# Shaping a minibinder's sheet against a CYTH domain protein

The target was a CYTH domain-containing protein from Actinomycetes, possibly a single domain of the full protein. Its binding site was a largely hydrophobic stretch of β-strands, bordered by a helix and several loops.

Target sequence: MSEHGVVAMSLKYAVVERERRFLVNSIPEGVVESIQITDRYVEGSRLRLREMVWPDGRRVRKLGHKVRLTDGPAAVACTSMYLDDAEWALLRQLPARTLQKVRHRVSREDWQIAVDELEDGTLLAEIDDGDTPSSTLPAWLDIAMDVSADERWTGAALAR

Starting 64-residue minibinder: MLEVTLIEEEKGLIILIKLPDGKKIVLFRPEDPKDSNREEDLKYLRKKFQDDPDDEVIYILVDQ

Predicted structure:
């Protein structure tokens, strides 16, 4: 008898995210924007509230939901929606653990990636492969460790 | 105990959040915002949750 680790999910309202994640030693050249991100991971749920603030003061607030497509954290069905001020004020009252970071979006050569700077200075790169798995890497990314399969390096695990 | 259920409907996605005190938050994202009608969608949601008192359910119809 074989067991399958893949649960068949409807994807009508979801986008597939396939992220590889790496601890890196430095922020690369090619940063095109830096975004202040505050995430609230709602206790006991798969919900995440995200506020993104740009240097010019523009603000985006989202509710997200992630369901794993396979074992481990790398491939998820992600559903999201934007929230206005009143919706945000209501939902942010839900009990949650918080993670704050600065997301540096890097556009260099044919790569567009994120390097997240955590409060303690840790740098965590994210490469989103979308619908197509990949193992290629930018030669200029100073990788210390591949943490793509490491549950301790997910946002939910890092939130306090 | 907070519980979250995603209910995929032909008209759109319902995210149902059941709060520990028994109240509910119902978020609705229409399948196609261009062809959606807020009043019709709210009427549909109220009928779906008609067994709940009006002050026990918060409806959030999100714009896309």
């Amino acid at each position: 008898m074989s067991e399958h680790g893949v649960v068949a999910m409807s994807l009508k309202y979801a986008v597939v995210e396939r992220e590889r994640r790496f601890l890196v030693n430095s922020i690369p050249e090619g940063v095109v924007e830096s975004i202040q991100i505050t995430d609230r991971y709602v206790e006991g749920s798969r919900l995440r509230l995200r506020e993104m603030v740009w240097p010019d003061g523009r603000r985006v607030r989202k509710l997200g939901h992630k369901v794993r497509l396979t074992d481990g954290p790398a491939a998820v069905a992600c559903t999201s929606m934007y929230l206005d001020d009143a919706e945000w004020a209501l939902l942010r009252q839900l009990p949650a653990r918080t993670l704050q970071k600065v997301r540096h979006r890097v556009s260099r050569e044919d790569w567009q990636i994120a390097v997240d700077e955590l409060e303690d200075g840790t740098l965590l790169a994210e490469i989103d492969d979308g619908d197509t798995p990949s193992s290629t890497l930018p030669a200029w990314l100073d990788i210390a460790m591949d943490v793509s399969a490491d549950e301790r390096w997910t946002g939910a695990a890092l939130a306090r | 105990m907070l519980e979250v259920t995603l209910i995929e409907e032909e008209k759109g996605l319902i995210i149902l959040i059941k709060l520990p005190d028994g109240k509910k938050i119902v978020l609705f994202r229409p399948e196609d915002p261009k062809d959606s009608n807020r009043e019709e969608d709210l009427k549909y949601l109220r009928k779906k949750f008609q067994d709940d008192p009006d002050d026990e359910v918060i409806y959030i119809l999100v714009d896309q």

Every statement about binding here came from a computed assessment of the interface, and the structures were likewise predicted rather than measured.

The binder presented a four-stranded sheet whose aliphatic side chains met target L47, L63, M81, L90 and L91. At one end, binder E9 and G12 formed backbone hydrogen bonds with target Y13. Each design was made from, and compared with, the best one so far, called the parent.

## The sheet face and the C-terminal tail

Design 1 was V4I+E10D+K11N. Binder V4, on the first strand, rested against target L47, while loop residues E10 and K11 grazed target Y13, with E10 also near K12. The mutations were expected to weaken binding greatly.

I4 added target S45, and target K12 gained a backbone hydrogen bond with D10 and a salt bridge with binder E31. However, binder I25 and L27 lost target L91 and L63, respectively. The larger isoleucine may have tilted the sheet away from those leucines. The starting design remained the parent.

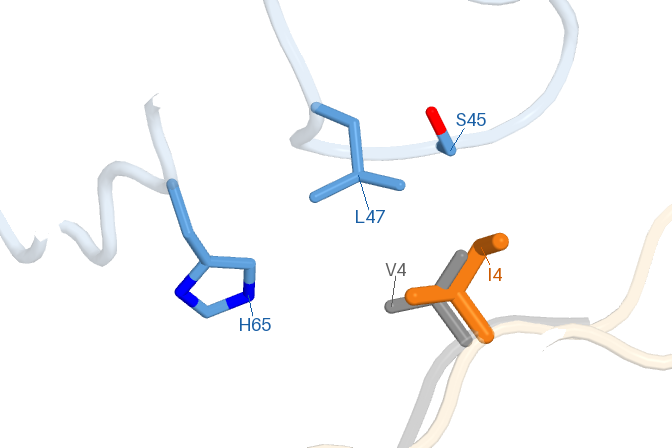
V4I beside target S45, L47 and H65, with the old side chain in gray, the new one in orange and target residues in blue. In every panel, a dashed line is a polar contact in that particular model; the text follows the consensus of the predictions, so the two can differ.

Design 2 was R29M+V62I+Q64N. On the third strand, R29 hydrogen-bonded to the backbone of target Y13 and S80 and lay against Y13 and M81. Fourth-strand V62 touched target M81, and Q64 had no lasting partner. Per the model, binding moved upward relative to the parent.

M29 kept the packing against Y13 and M81, I62 stayed on M81, and N64 hydrogen-bonded to the backbone of target Y82, although binder L27 loosened from target L63 and M81. An uncharged side chain may have suited this greasy patch, or the new tail bond may have helped. All three mutations were carried forward.

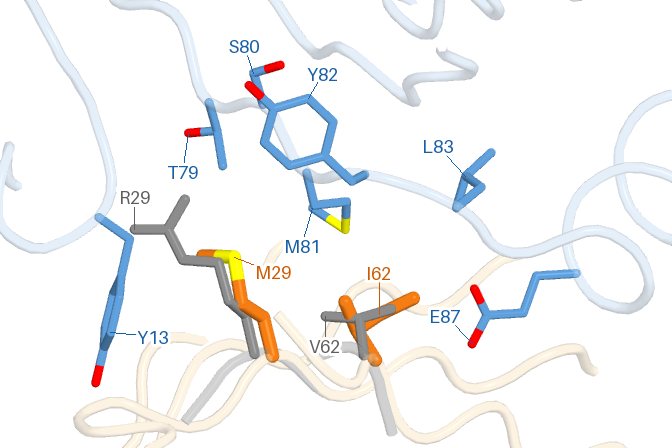
R29M and V62I with target Y13, S80, M81 and Y82.

Design 3 was L13I+L27Y+I60V. Second-strand L13 leaned on target Y13, third-strand L27 brushed L63 and L91, and fourth-strand I60 sat against E87, L90 and L91 of the target helix. What followed for predicted binding was severe impairment. The binder could not be placed reliably, so its new contacts were unknown. Tyrosine may have crowded the target's leucines while valine fell short of the helix.

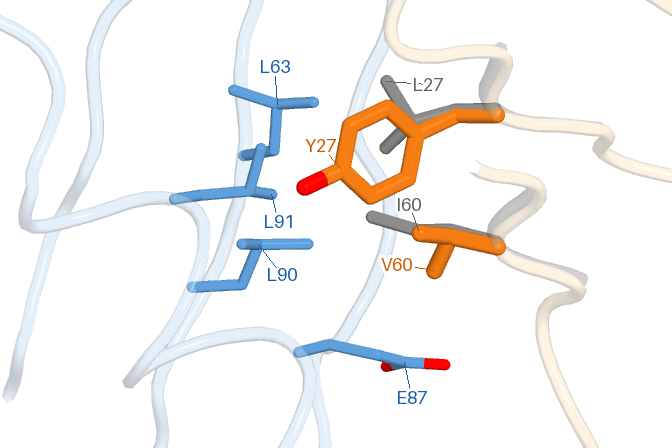
L27Y and I60V overlaid on the parent's pose, near target L63, E87, L90 and L91.

Design 4 was L61F+D63I. Near the binder's C-terminus, L61 only skimmed target E87, and D63 made no consistent contact. Introducing the pair gave a steep decline in modelled binding.

F61 packed against target A86, E87 and L90, and I63 against M81 and E87. Other contacts also appeared, but binder L2, V4 and I58 lost target V42, S45 and L90, respectively. The added hydrophobic bulk perhaps drew this end toward the helix at the expense of the existing fit.

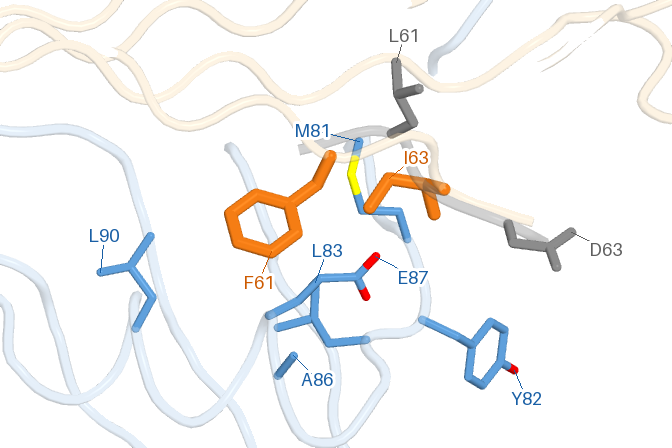
L61F and D63I with target M81, A86, E87 and L90.

## The first strand and its neighbours

Design 5 was E8N+M29R+K47E. First-strand E8 hydrogen-bonded to target S10 and lay against S10 and Y13. M29 touched target Y13 and M81, while K47, in the binder's helix, had no regular partner. The thing to know about this set was that it greatly weakened the predicted interaction. No dependable pose emerged. Arginine at position 29 had allowed one in the starting design, so the shortened residue 8 or the charge reversal may have contributed.

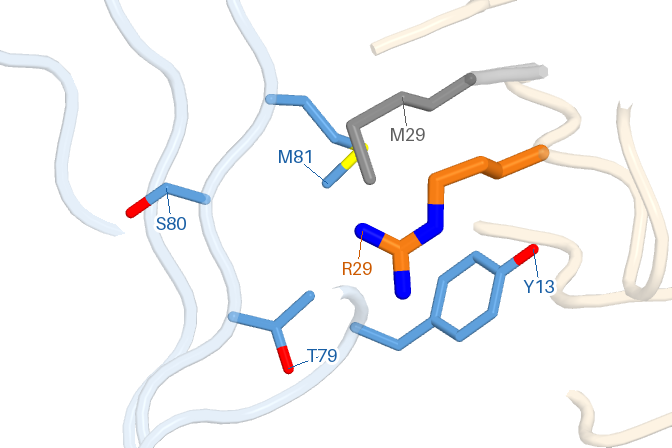
M29R with target Y13, T79, S80 and M81.

Design 6 was V4S+L13A+L27I. In the parent, V4 covered target S45 and L47, L13 met Y13, and L27 lightly touched L63 and L91. The mutations yielded a binder predicted to grip the target far less firmly.

S4 kept only L47, A13 still reached Y13, and I27 settled against L91, while binder I15 picked up L47. Serine and alanine probably buried too little nonpolar surface, even where a contact survived.

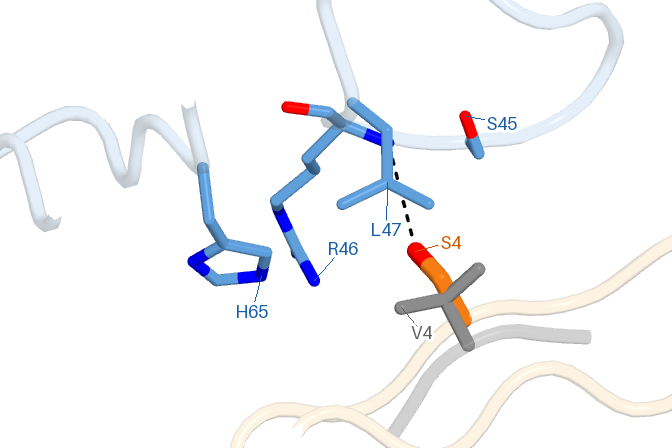
V4S with target S45, R46, L47 and H65.

Design 7 was L6A+E10Y. First-strand L6 lay against target H65, and E10 hovered at the edge of target K12 and Y13. The pair was expected to weaken binding sharply, and the model found no convincing placement. Alanine plausibly left a gap over the histidine ring, though the bulky tyrosine in the loop could also have been responsible.

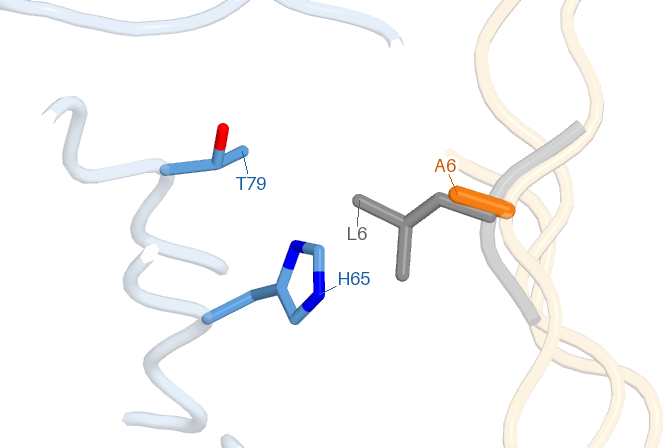
L6A with target H65 and T79.

Design 8 was E8W+L13V. Both original residues touched target Y13, and E8 also hydrogen-bonded to target S10. Computed binding moved far downward from the parent, with the binder's position left uncertain. Tryptophan cannot accept a hydrogen bond as glutamate does, and valine has less reach than leucine, so either could have disturbed the fit around Y13.

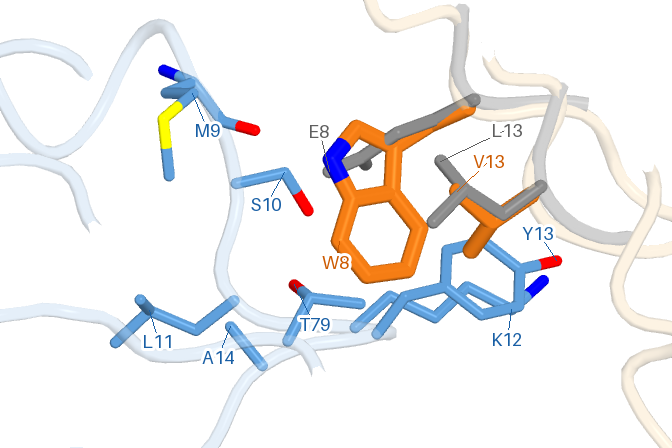
E8W and L13V overlaid on the parent's pose, near target S10, K12, Y13 and T79.

Design 9 was E8T+I58E, changing the binder's partner for target S10 and a fourth-strand isoleucine that rested on target L90. What followed was a large impairment of predicted binding.

T8 touched target S10, K12 and Y13 but lacked the hydrogen bond, and E58 remained against L90. The lost bond and the cost of placing a charge beside leucine were both plausible causes. A new salt bridge from binder E31 to target K12 did not make up the difference.

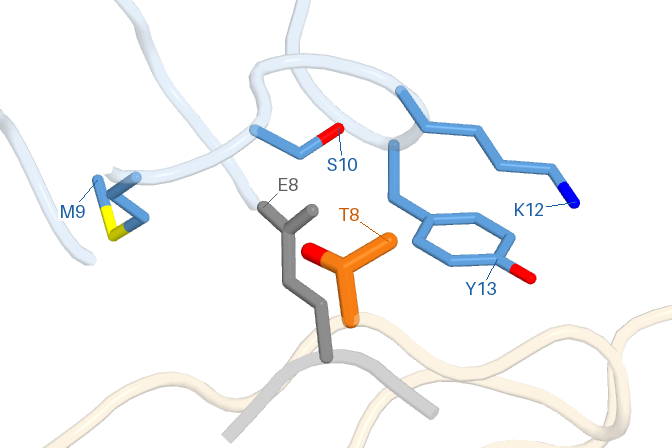
E8T with target M9, S10, K12 and Y13.

Design 10 was L2Y+V4L. Near the binder's N-terminus, L2 contacted target V42, and V4 contacted S45 and L47. Introducing these larger residues brought a major decline in predicted binding, without a trustworthy pose. Isoleucine, serine and leucine at position 4 had each appeared in a weaker design, suggesting a valine-sized space, although none was tested alone.

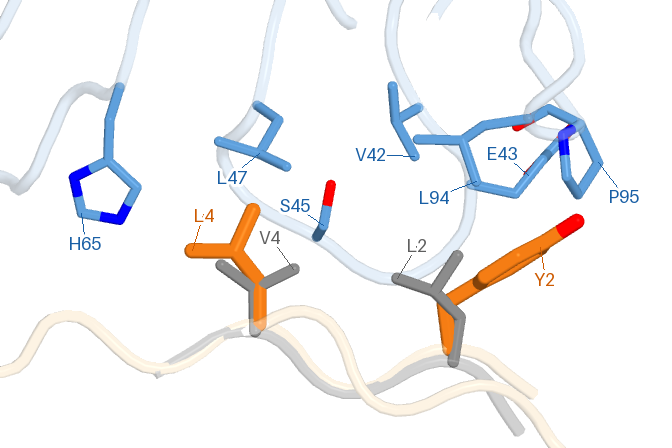
L2Y and V4L overlaid on the parent's pose, near target V42, S45, L47 and L94.

Design 11 was E10Q+I25V. E10 made only glancing contact with target K12 and Y13, as did third-strand I25 with L91 and L94. The point about these conservative mutations was that they greatly weakened the modelled interaction. The binder's placement was unresolved, and the parent's faint contacts did not explain so large a loss. Design 2 remained the parent.

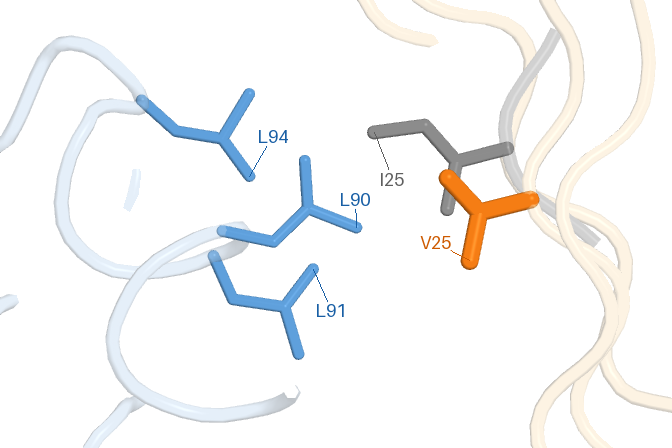
I25V with target L90, L91 and L94.

## The target helix and the rim of the site

Design 12 was E10D+I60L. E10 skimmed target K12 and Y13, while I60 lay against E87, L90 and L91 on the target helix. The pair yielded a binder predicted to grip more firmly than the parent.

Both new residues kept the same partners, so the contacts did not explain the gain. Leucine, which branches farther from the backbone than isoleucine, may have fitted the helix more comfortably, but a contribution from D10 could not be excluded. This design became the parent.

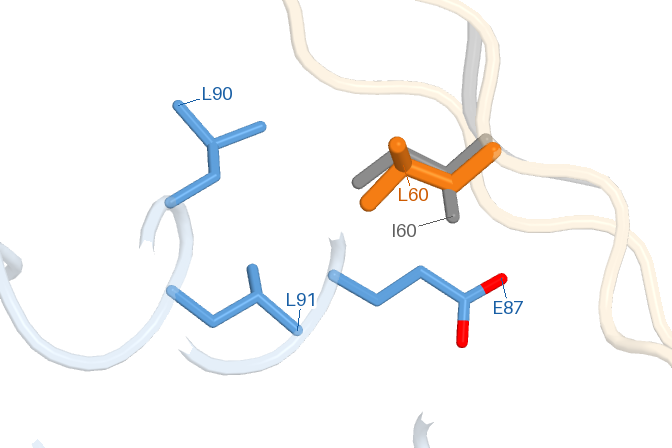
I60L with target E87, L90 and L91.

Design 13 was L2M+L13F. The two leucines touched target V42 and Y13, respectively. Replacing them was expected to weaken binding substantially.

M2 retained V42, and F13 spread across target Y13, T79 and M81. Packing was also gained elsewhere, but binder M29 lost Y13. The aromatic ring may have intruded on its neighbour's space, a reminder that added contacts need not mean a better fit.

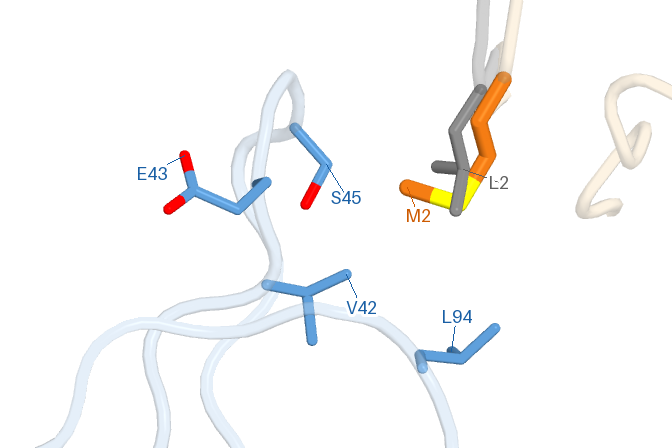
L2M with target V42, E43, S45 and L94.

Design 14 was L13V+K18T, both on the second strand. L13 rested on target Y13, whereas K18 had no persistent target contact. Per the model, binding moved steeply downward, and no reliable complex was obtained. This repeated the result of design 8, which shared L13V, and hinted that valine was too short here. K18T might also have affected the binder's own sheet.

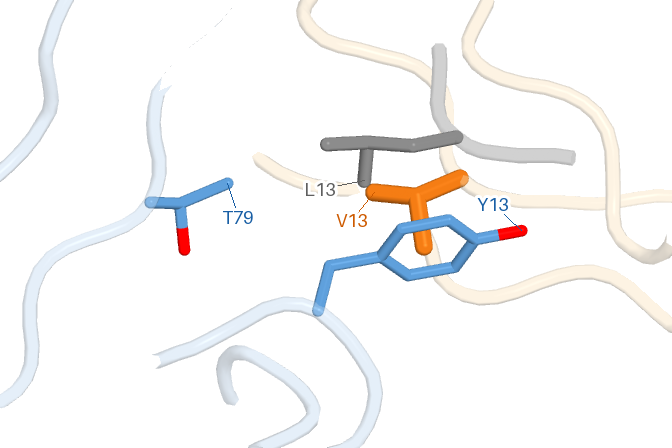
L13V with target Y13 and T79.

Design 15 was L2N+I58V+L61F. L2 met target V42, I58 met L90, and L61 grazed E87. The predicted consequence was a severe impairment of binding, with no well-defined pose. Polar asparagine and smaller valine may have given up hydrophobic packing, while L61F had already accompanied a large decline in design 4.

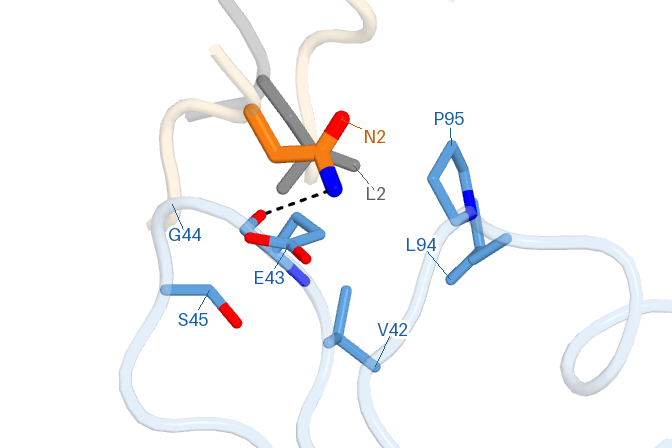
L2N with target V42, E43, G44, S45 and L94.

Design 16 was L2V+I62V. L2 lay against target V42, and I62 against M81 and E87. Introducing the two valines gave an improvement in predicted binding.

V2 only brushed target V42 through S45 and L94, and V62, the starting residue restored, kept M81. Binder M1, E8 and L27 gained packing on target G44, S10 and L63, respectively, while M29 lost M81. Smaller side chains at the rim may have let the sheet settle, though neither mutation could be credited alone. Both were carried forward.

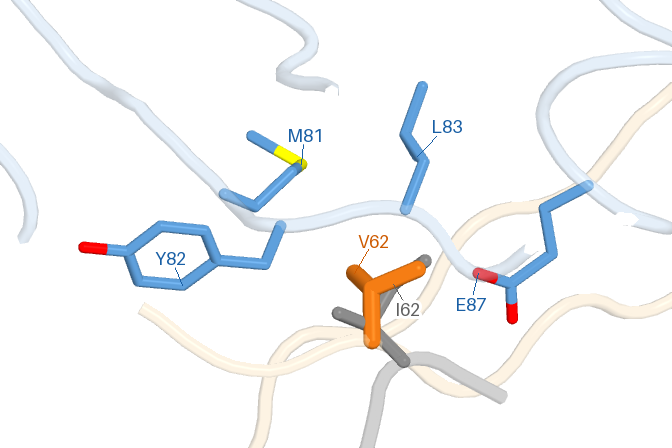
I62V with target M81, Y82, L83 and E87.

Design 17 was L13Y+I17L+D63W. On the second strand, L13 touched target Y13 and I17 touched L47, while the backbone of D63 now hydrogen-bonded to that of target Y82. The thing to know about this trio was that it greatly weakened the predicted interaction. No credible pose was found. Large aromatics at positions 13 and 63 may have crowded the interface, and the part played by I17L was unknown. The parent was kept.

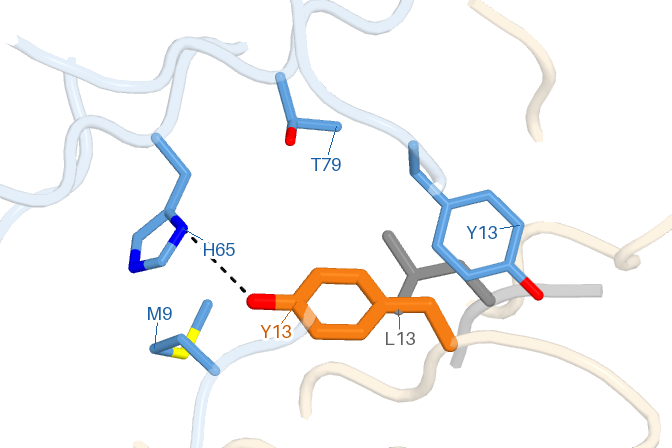
Binder mutation L13Y with target M9, Y13, H65 and T79.

## The interface as a whole

Design 16 was the best overall, with a confidently modelled interface and predicted binding far better than the start's. It carried L2V+E10D+R29M+I60L+Q64N.

Final sequence: MVEVTLIEEDKGLIILIKLPDGKKIVLFMPEDPKDSNREEDLKYLRKKFQDDPDDEVIYLLVDN

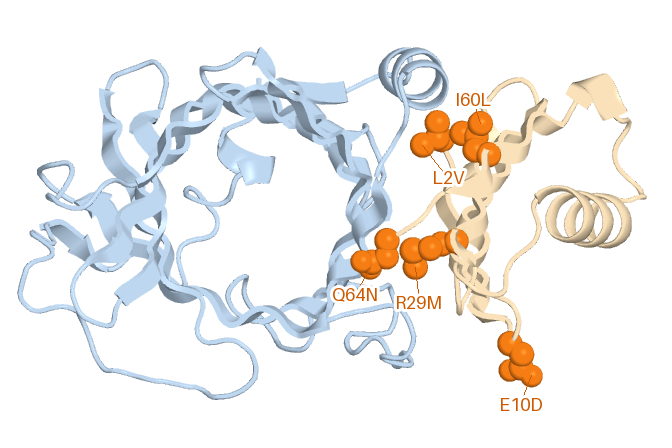
The final complex, with the target in pale blue, the binder in pale orange and side chains that differ from the start as orange spheres.

The predictions favored a sheet face of medium-sized aliphatic side chains. Binder V4 and I17 covered target L47, L6 met H65, L27 met L63, and I15 and V62 shared M81. Binder I25, I58 and L60 lined the target helix around L90. Target Y13 was surrounded by binder E8, L13, M29 and E31, and held by backbone hydrogen bonds from E9 and G12.

Polar contacts were favored at the edges, where binder E8 bonded to target S10, and D63 and N64 to the backbone of target Y82 and S80, respectively.

Because mutations always came in groups, preferences at single positions remained inferences. Within that limit, the predictions favored valine at binder positions 2 and 4, glutamate at 8, methionine at 29 and leucine at 13 and 60. They disfavored trimming interface leucines to alanine, placing a charge against target L90, and adding aromatic bulk to the sheet or its rim.